Side-chain recognition between a minibinder and a Cu-Zn superoxide dismutase

A phenylalanine in a surface loop, with a broad aromatic ring for helices to rest against, marks this site on a Cu-Zn superoxide dismutase from the ciliate group Intramacronucleata. The binder is a helical protein of 63 residues. All structures and binding changes described here are computed, and none has been observed experimentally.

Target sequence: MADTAPIYAICILNPDGGSGVSGLVKLVQQGDQVTITATVNGLKTGLHGFHIHQFGNLTEGCKTAGPHFNPFQKTHGGPHDVERHVGDLGNIQAVEGQQAQFSIVDKLIKLDGANSVLGRSFVVHADEDDLGKGGHDDSKTTGHAGARLACGTIGLSGPF

Starting binder: GSMSELERLEQLQLDIMKNPNYVDPDELPEKKDVDKEKYNALYQQMMQYSQQYDEARRRLLAS

Folding the sequences together gives this model.
Amino acid sequence: MADTAPIYAICILNPDGGSGVSGLVKLVQQGDQVTITATVNGLKTGLHGFHIHQFGNLTEGCKTAGPHFNPFQKTHGGPHDVERHVGDLGNIQAVEGQQAQFSIVDKLIKLDGANSVLGRSFVVHADEDDLGKGGHDDSKTTGHAGARLACGTIGLSGPF
Amino acid sequence: GSMSELERLEQLQLDIMKNPNYVDPDELPEKKDVDKEKYNALYQQMMQYSQQYDEARRRLLAS
Repeated sequence: MADTAPIYAICILNPDGGSGVSGLVKLVQQGDQVTITATVNGLKTGLHGFHIHQFGNLTEGCKTAGPHFNPFQKTHGGPHDVERHVGDLGNIQAVEGQQAQFSIVDKLIKLDGANSVLGRSFVVHADEDDLGKGGHDDSKTTGHAGARLACGTIGLSGPF
Repeated sequence: GSMSELERLEQLQLDIMKNPNYVDPDELPEKKDVDKEKYNALYQQMMQYSQQYDEARRRLLAS
């Protein structure tokens, strides 16, 4: 099966509400998967929810990004669960004072077609995403991941 | 047309975000003075508009 030409996207994460959290997210679609590579600064030690939200509208900070991107009307889960939002990318592991660097490979997000994530947003959260399993009232909706610390609109990019 | 529908659905979501009984769902566990019944109604309406928005967008892109 011949590979299609790659699609490149990029997102600059800017802090919300003076959080001090910032970063850069790069995405490459090749074939049936998207590889995300990212660096995030300013996070406290621990796990931090990391999601794609519906809108790239950041006119009122991360709040106007809307809910998790969920075109298939699922409940919240982790990235390896069958039951998940398309935007459910799990957690960033961080150590305070160090830049978090990580990579994710995902087959559910797309950079083309009707459910493309181009023009939507990444959001980094204050707390650990419980992946839908924490038993809180909001585990199956938000993952109990807490406040939105940084976000950015996902834009089309040339090759990198 | 279809663009007008998308604009309307986004504006309805933004209007909910301005409602004093609505809080960011990610902040809800820490808020103490939220009328839960009014919040839940607005949250459900927000989810309906979000779903309708994505459905309308998918229909536009598929045609």

That phenylalanine is the target's F55, and the binder's first and third helices meet around it. Each trial modifies the best design so far, called the parent.

In the first trial, the E10R/Q51D variant is predicted to be roughly equivalent to the parent as a binder. In helix 1, R10 still lies against target F55 but trades the glutamate's hydrogen bond to N57 for one to the T64 backbone, while binder L14 loses touch with T64. In helix 3, D51 touches target Q73 without the glutamine's hydrogen bond. These changes may be minor or may cancel, and the parent stays.

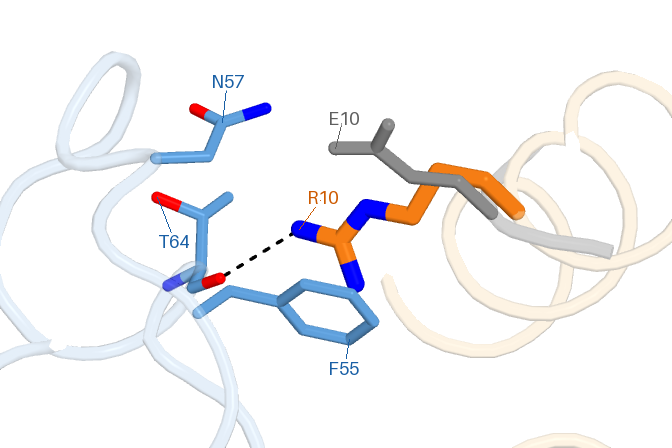
E10R beside F55, N57 and T64, with the old side chain gray, the new one orange and target residues blue. Here and below, any dashes link polar atoms that lie close in one sampled model; the description keeps to bonds found in a majority of the models.

The binder carrying M17F/S50A shows a predicted loss of affinity. In the parent, M17 rests on target T64, and S50 in helix 3 hydrogen-bonds to target Q54. The variant cannot be placed reliably, but a rigid ring may fit poorly where flexible methionine lies, and alanine has no hydroxyl to offer.

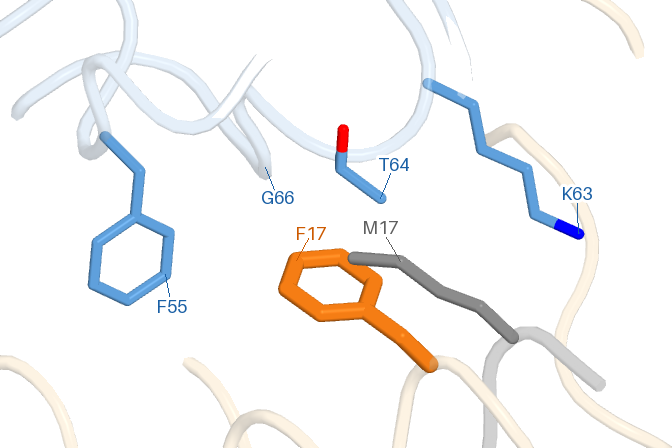
M17F with target F55, K63, T64 and G66.

For D24E/R58H, the computed consequence for complex formation is also a loss, with no dependable bound structure. The binder's loop residue D24 normally pairs with target R148, while R58 touches P71 and A114 and hydrogen-bonds to the P71 backbone. Glutamate may position the charge differently, and histidine lacks arginine's reach. Either could be responsible.

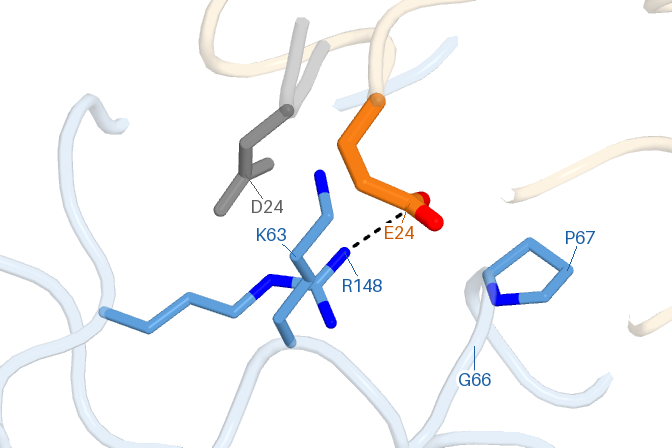
D24E with target K63, G66, P67 and R148.

The L14Y/D24N variant is predicted to lose much of its affinity, and its placement is uncertain. Tyrosine puts a bulky ring where leucine meets target T64. Asparagine keeps the aspartate's shape but lacks the charge needed for the salt bridge to R148.

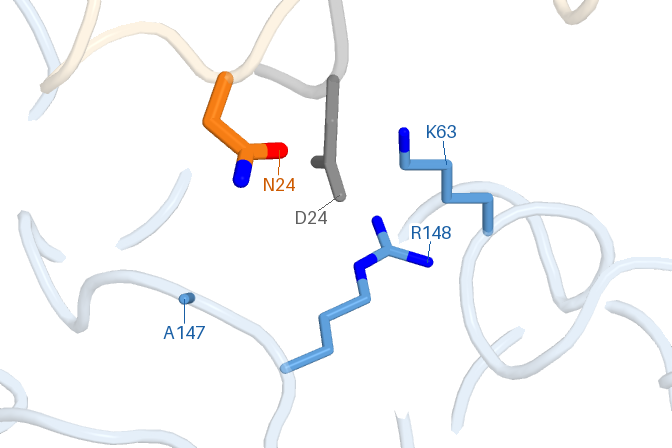
D24N, laid onto the parent's pose, with target K63, A147 and R148.

Following L14D/R58S, modelled binding is reduced, again without a trustworthy pose. Aspartate brings a charge to the hydrophobic contact with target T64, and serine is probably too short to span P71 and A114. None of the replacements so far is retained.

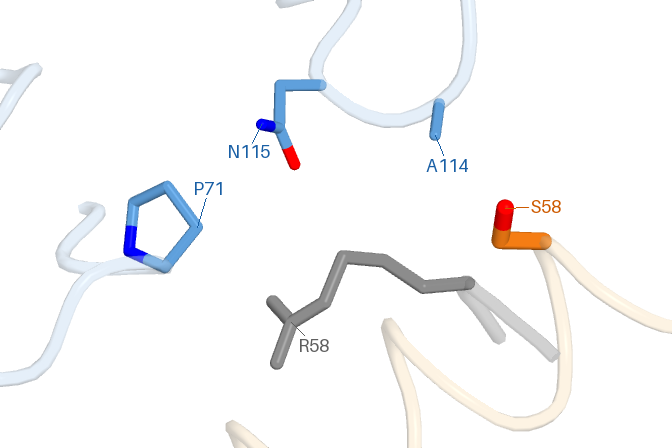
R58S with target P71, A114 and N115.

K18R/Q51R yields a binder expected to grip the target more firmly, and it becomes the parent. K18 in helix 1 has no lasting contact, whereas R18 forms a salt bridge with target E60, and the adjacent M17 now also touches K63. R51 stays against target Q73 but gives up the hydrogen bond. Arginine's long reach and broad charged end make the new bridge a plausible source of the gain, although neither replacement is tested alone.

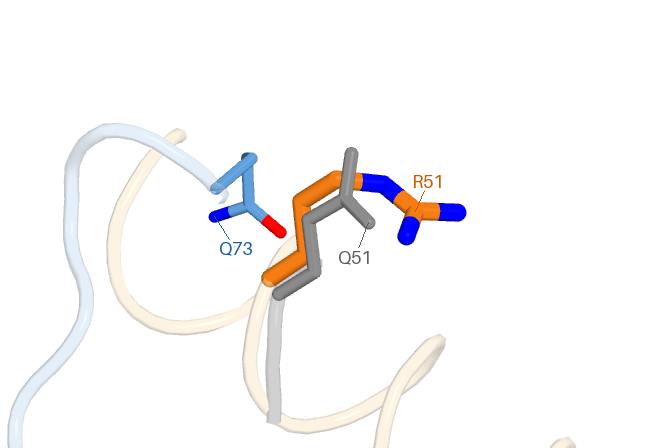
Q51R with target Q73.

Set against this parent, the Q13N/P25N variant is predicted to be a far weaker binder, with no well-defined complex. Shortening Q13 may withdraw it from target F55. P25 only grazes D138 and T142, but proline restricts the backbone early in helix 2, so its removal could matter through shape.

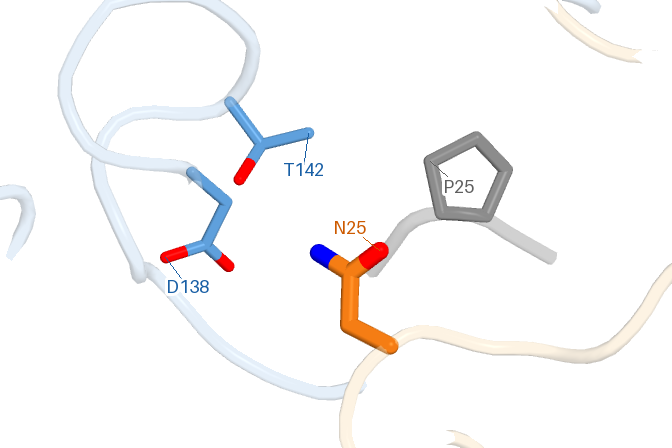
P25N, laid onto the parent's pose, with target D138 and T142.

The binder carrying R18N/E27L shows a large computed loss of affinity and cannot be positioned with confidence. Short, neutral asparagine cannot sustain the salt bridge to target E60. Leucine meanwhile removes an acid from helix 2, where E27 touches target A147, leaving the cause ambiguous.

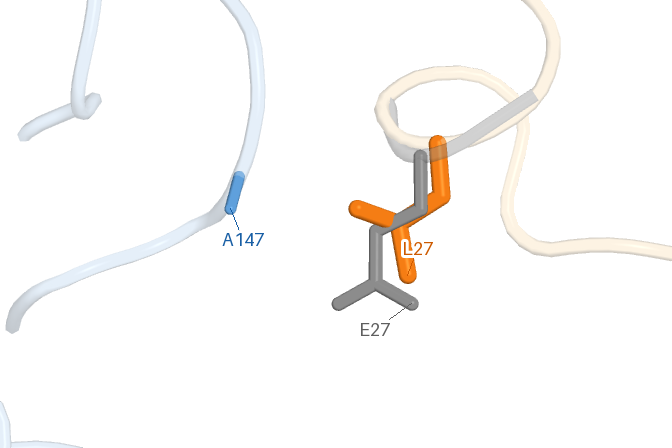
E27L with target A147.

For Q13H/D26V, the predicted effect on complex formation is a severe loss, with the bound geometry unresolved. Histidine substitutes a ring for the flexible chain against target F55. D26, in helix 2, ordinarily lies against target H125 and pairs with R148, a charge that valine cannot complement.

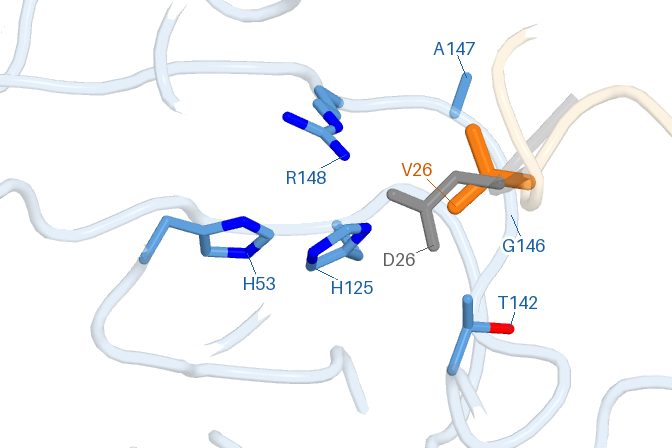
D26V with target H53, H125, T142, G146, A147 and R148.

The M17D variant loses affinity sharply in the calculation and has no reliable pose. The parent's methionine lies along target K63 and T64, with a backbone hydrogen bond to K63. An acid might seem suited to a neighboring lysine, but this single replacement suggests that the long nonpolar side chain is worth more. The parent is unchanged.

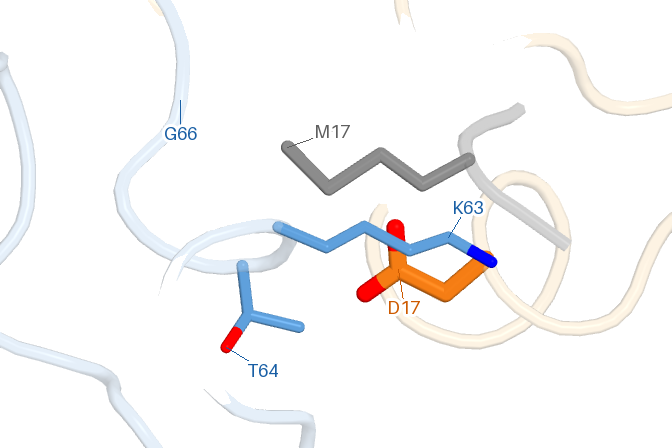
M17D with target K63, T64 and G66.

Following D54E, predicted binding is greatly enhanced, and the variant becomes the parent. This helix 3 acid keeps its salt bridge to target R120 and its hydrogen bond to target Q54, and now also nestles against Q54 and F69. The extra methylene appears to improve packing while preserving the polar partners. The gain comes even though binder R58 loses its hydrogen bond to the P71 backbone.

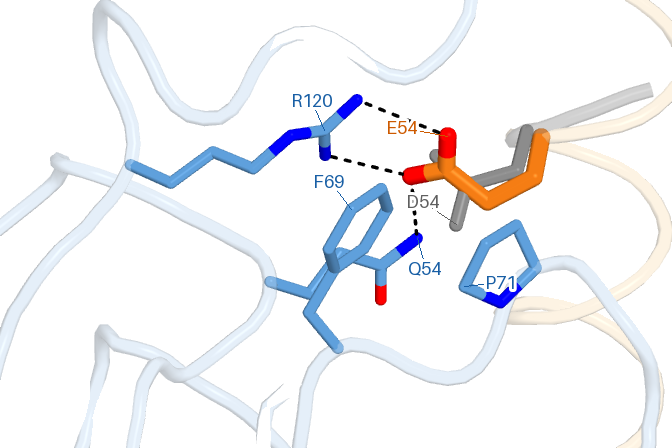
D54E with target Q54, F69, P71 and R120.

R18K/D26L yields a binder expected to grip far less firmly than the new parent. Lysine keeps the positive charge but loses the bridge to target E60. L26 touches H125 and T142 but cannot pair with R148. The lost ion pairs probably outweigh any relief as binder E30 leaves the like-charged target D127.

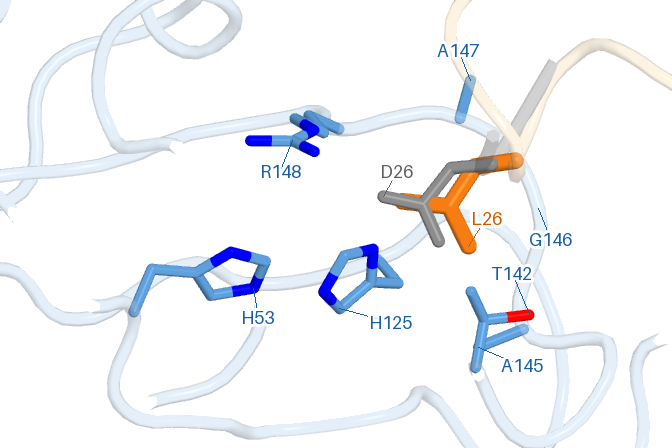
D26L with target H53, H125, T142, A145, G146, A147 and R148.

The Y43P variant is predicted to be a much weaker binder. Y43 merely brushes target T141, and proline makes no persistent contact. Elsewhere R18 moves against E60, R58 regains its hydrogen bond and E30 leaves D127, none of which explains the loss. More likely, proline, which lacks a backbone amide hydrogen, destabilizes helix 3.

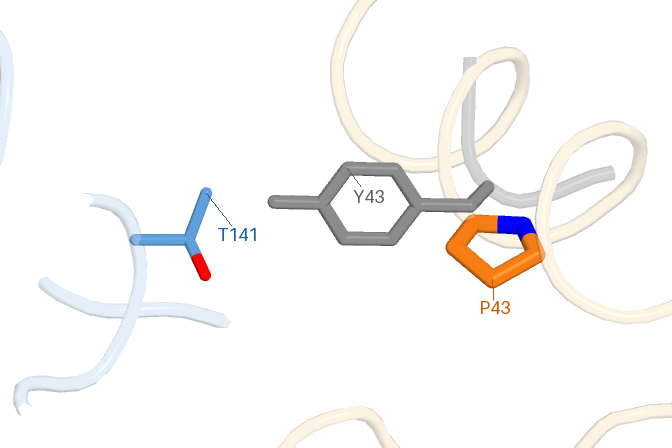
Y43P with target T141.

The binder carrying E10Q/Q13K shows a steep drop in modelled affinity, and no convincing complex emerges. Both original residues lie against target F55, and E10 also hydrogen-bonds to N57. The pair makes this face of helix 1 more positive. Since E10R is tolerated alongside Q51D, suspicion falls more on Q13K, though without proof.

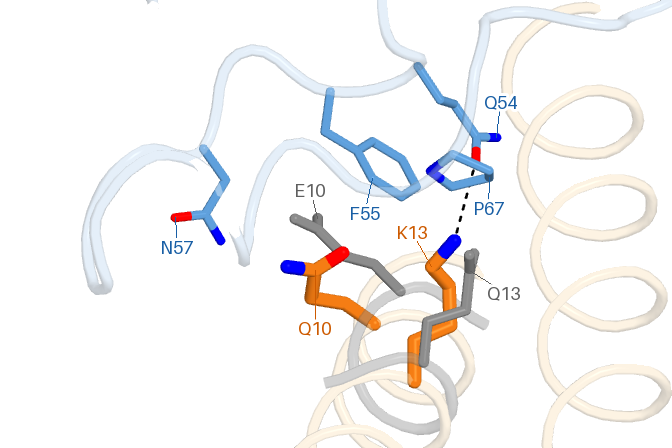
E10Q/Q13K with target Q54, F55, N57 and P67.

For D26E, the calculation finds essentially no difference in complex formation, and the parent stays. Glutamate preserves the R148 salt bridge and the H125 contact, and extends against target T142, G146 and R148 itself. R58 recovers its hydrogen bond and E30 leaves D127, with no net benefit. Alongside the valine and leucine variants, this suggests that charge matters more here than added packing.

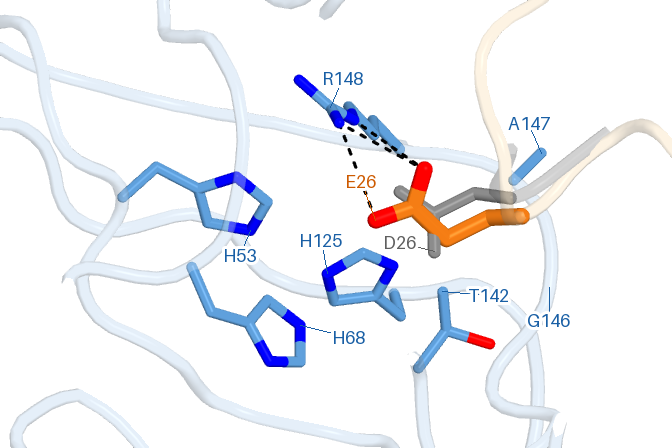
D26E with target H53, H68, H125, T142, G146, A147 and R148.

The K36M/L61V variant is predicted to gain affinity and is carried forward. Neither lysine nor methionine at position 36 steadily touches the target, and V61, at the far end of helix 3, meets target A114 as leucine does. R58 regains its bond to the P71 backbone, but that also happens in variants that do not improve. The contacts leave this gain unexplained.

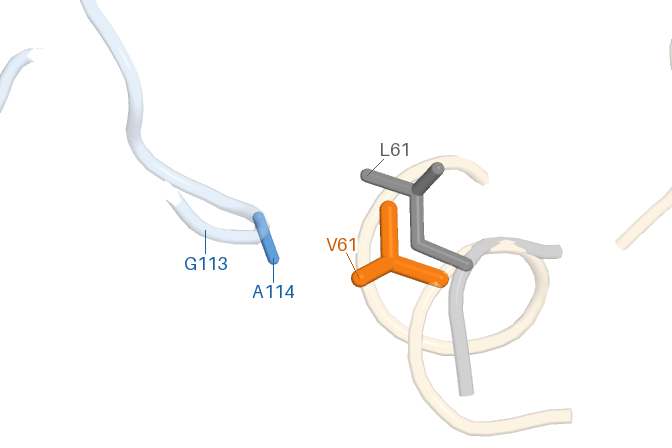
L61V with target G113 and A114.

This design, combining K18R/K36M/Q51R/D54E/L61V, is the best overall, with a confidently modelled interface and far stronger predicted binding than the start.

Final binder: GSMSELERLEQLQLDIMRNPNYVDPDELPEKKDVDMEKYNALYQQMMQYSRQYEEARRRLVAS

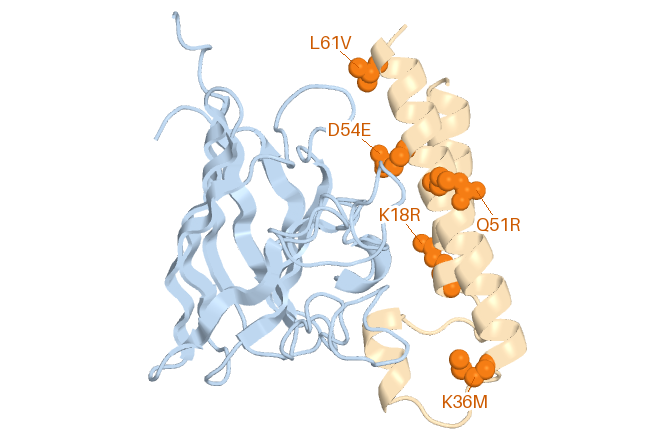
The final complex, with the target pale blue, the binder pale orange and side chains that differ from the start as orange spheres.

The predictions favor a binder that answers the target's charges with well-placed partners: arginine at position 18 for E60, glutamate at 54 for R120 and the surface by Q54 and F69, and aspartate at 24 with either acid at 26 for R148. Around these, they favor keeping Q13 against target F55, nonpolar L14 and M17 along K63 and T64, S50 at Q54, and the long R58 beside P71, while V61 suffices at A114. Much of this evidence comes from paired replacements, so individual roles remain tentative. The changes to avoid are neutralizing the acids facing R148, placing acids or aromatic rings at 14 and 17, shortening the arginines at 18 and 58, and putting proline inside helix 3.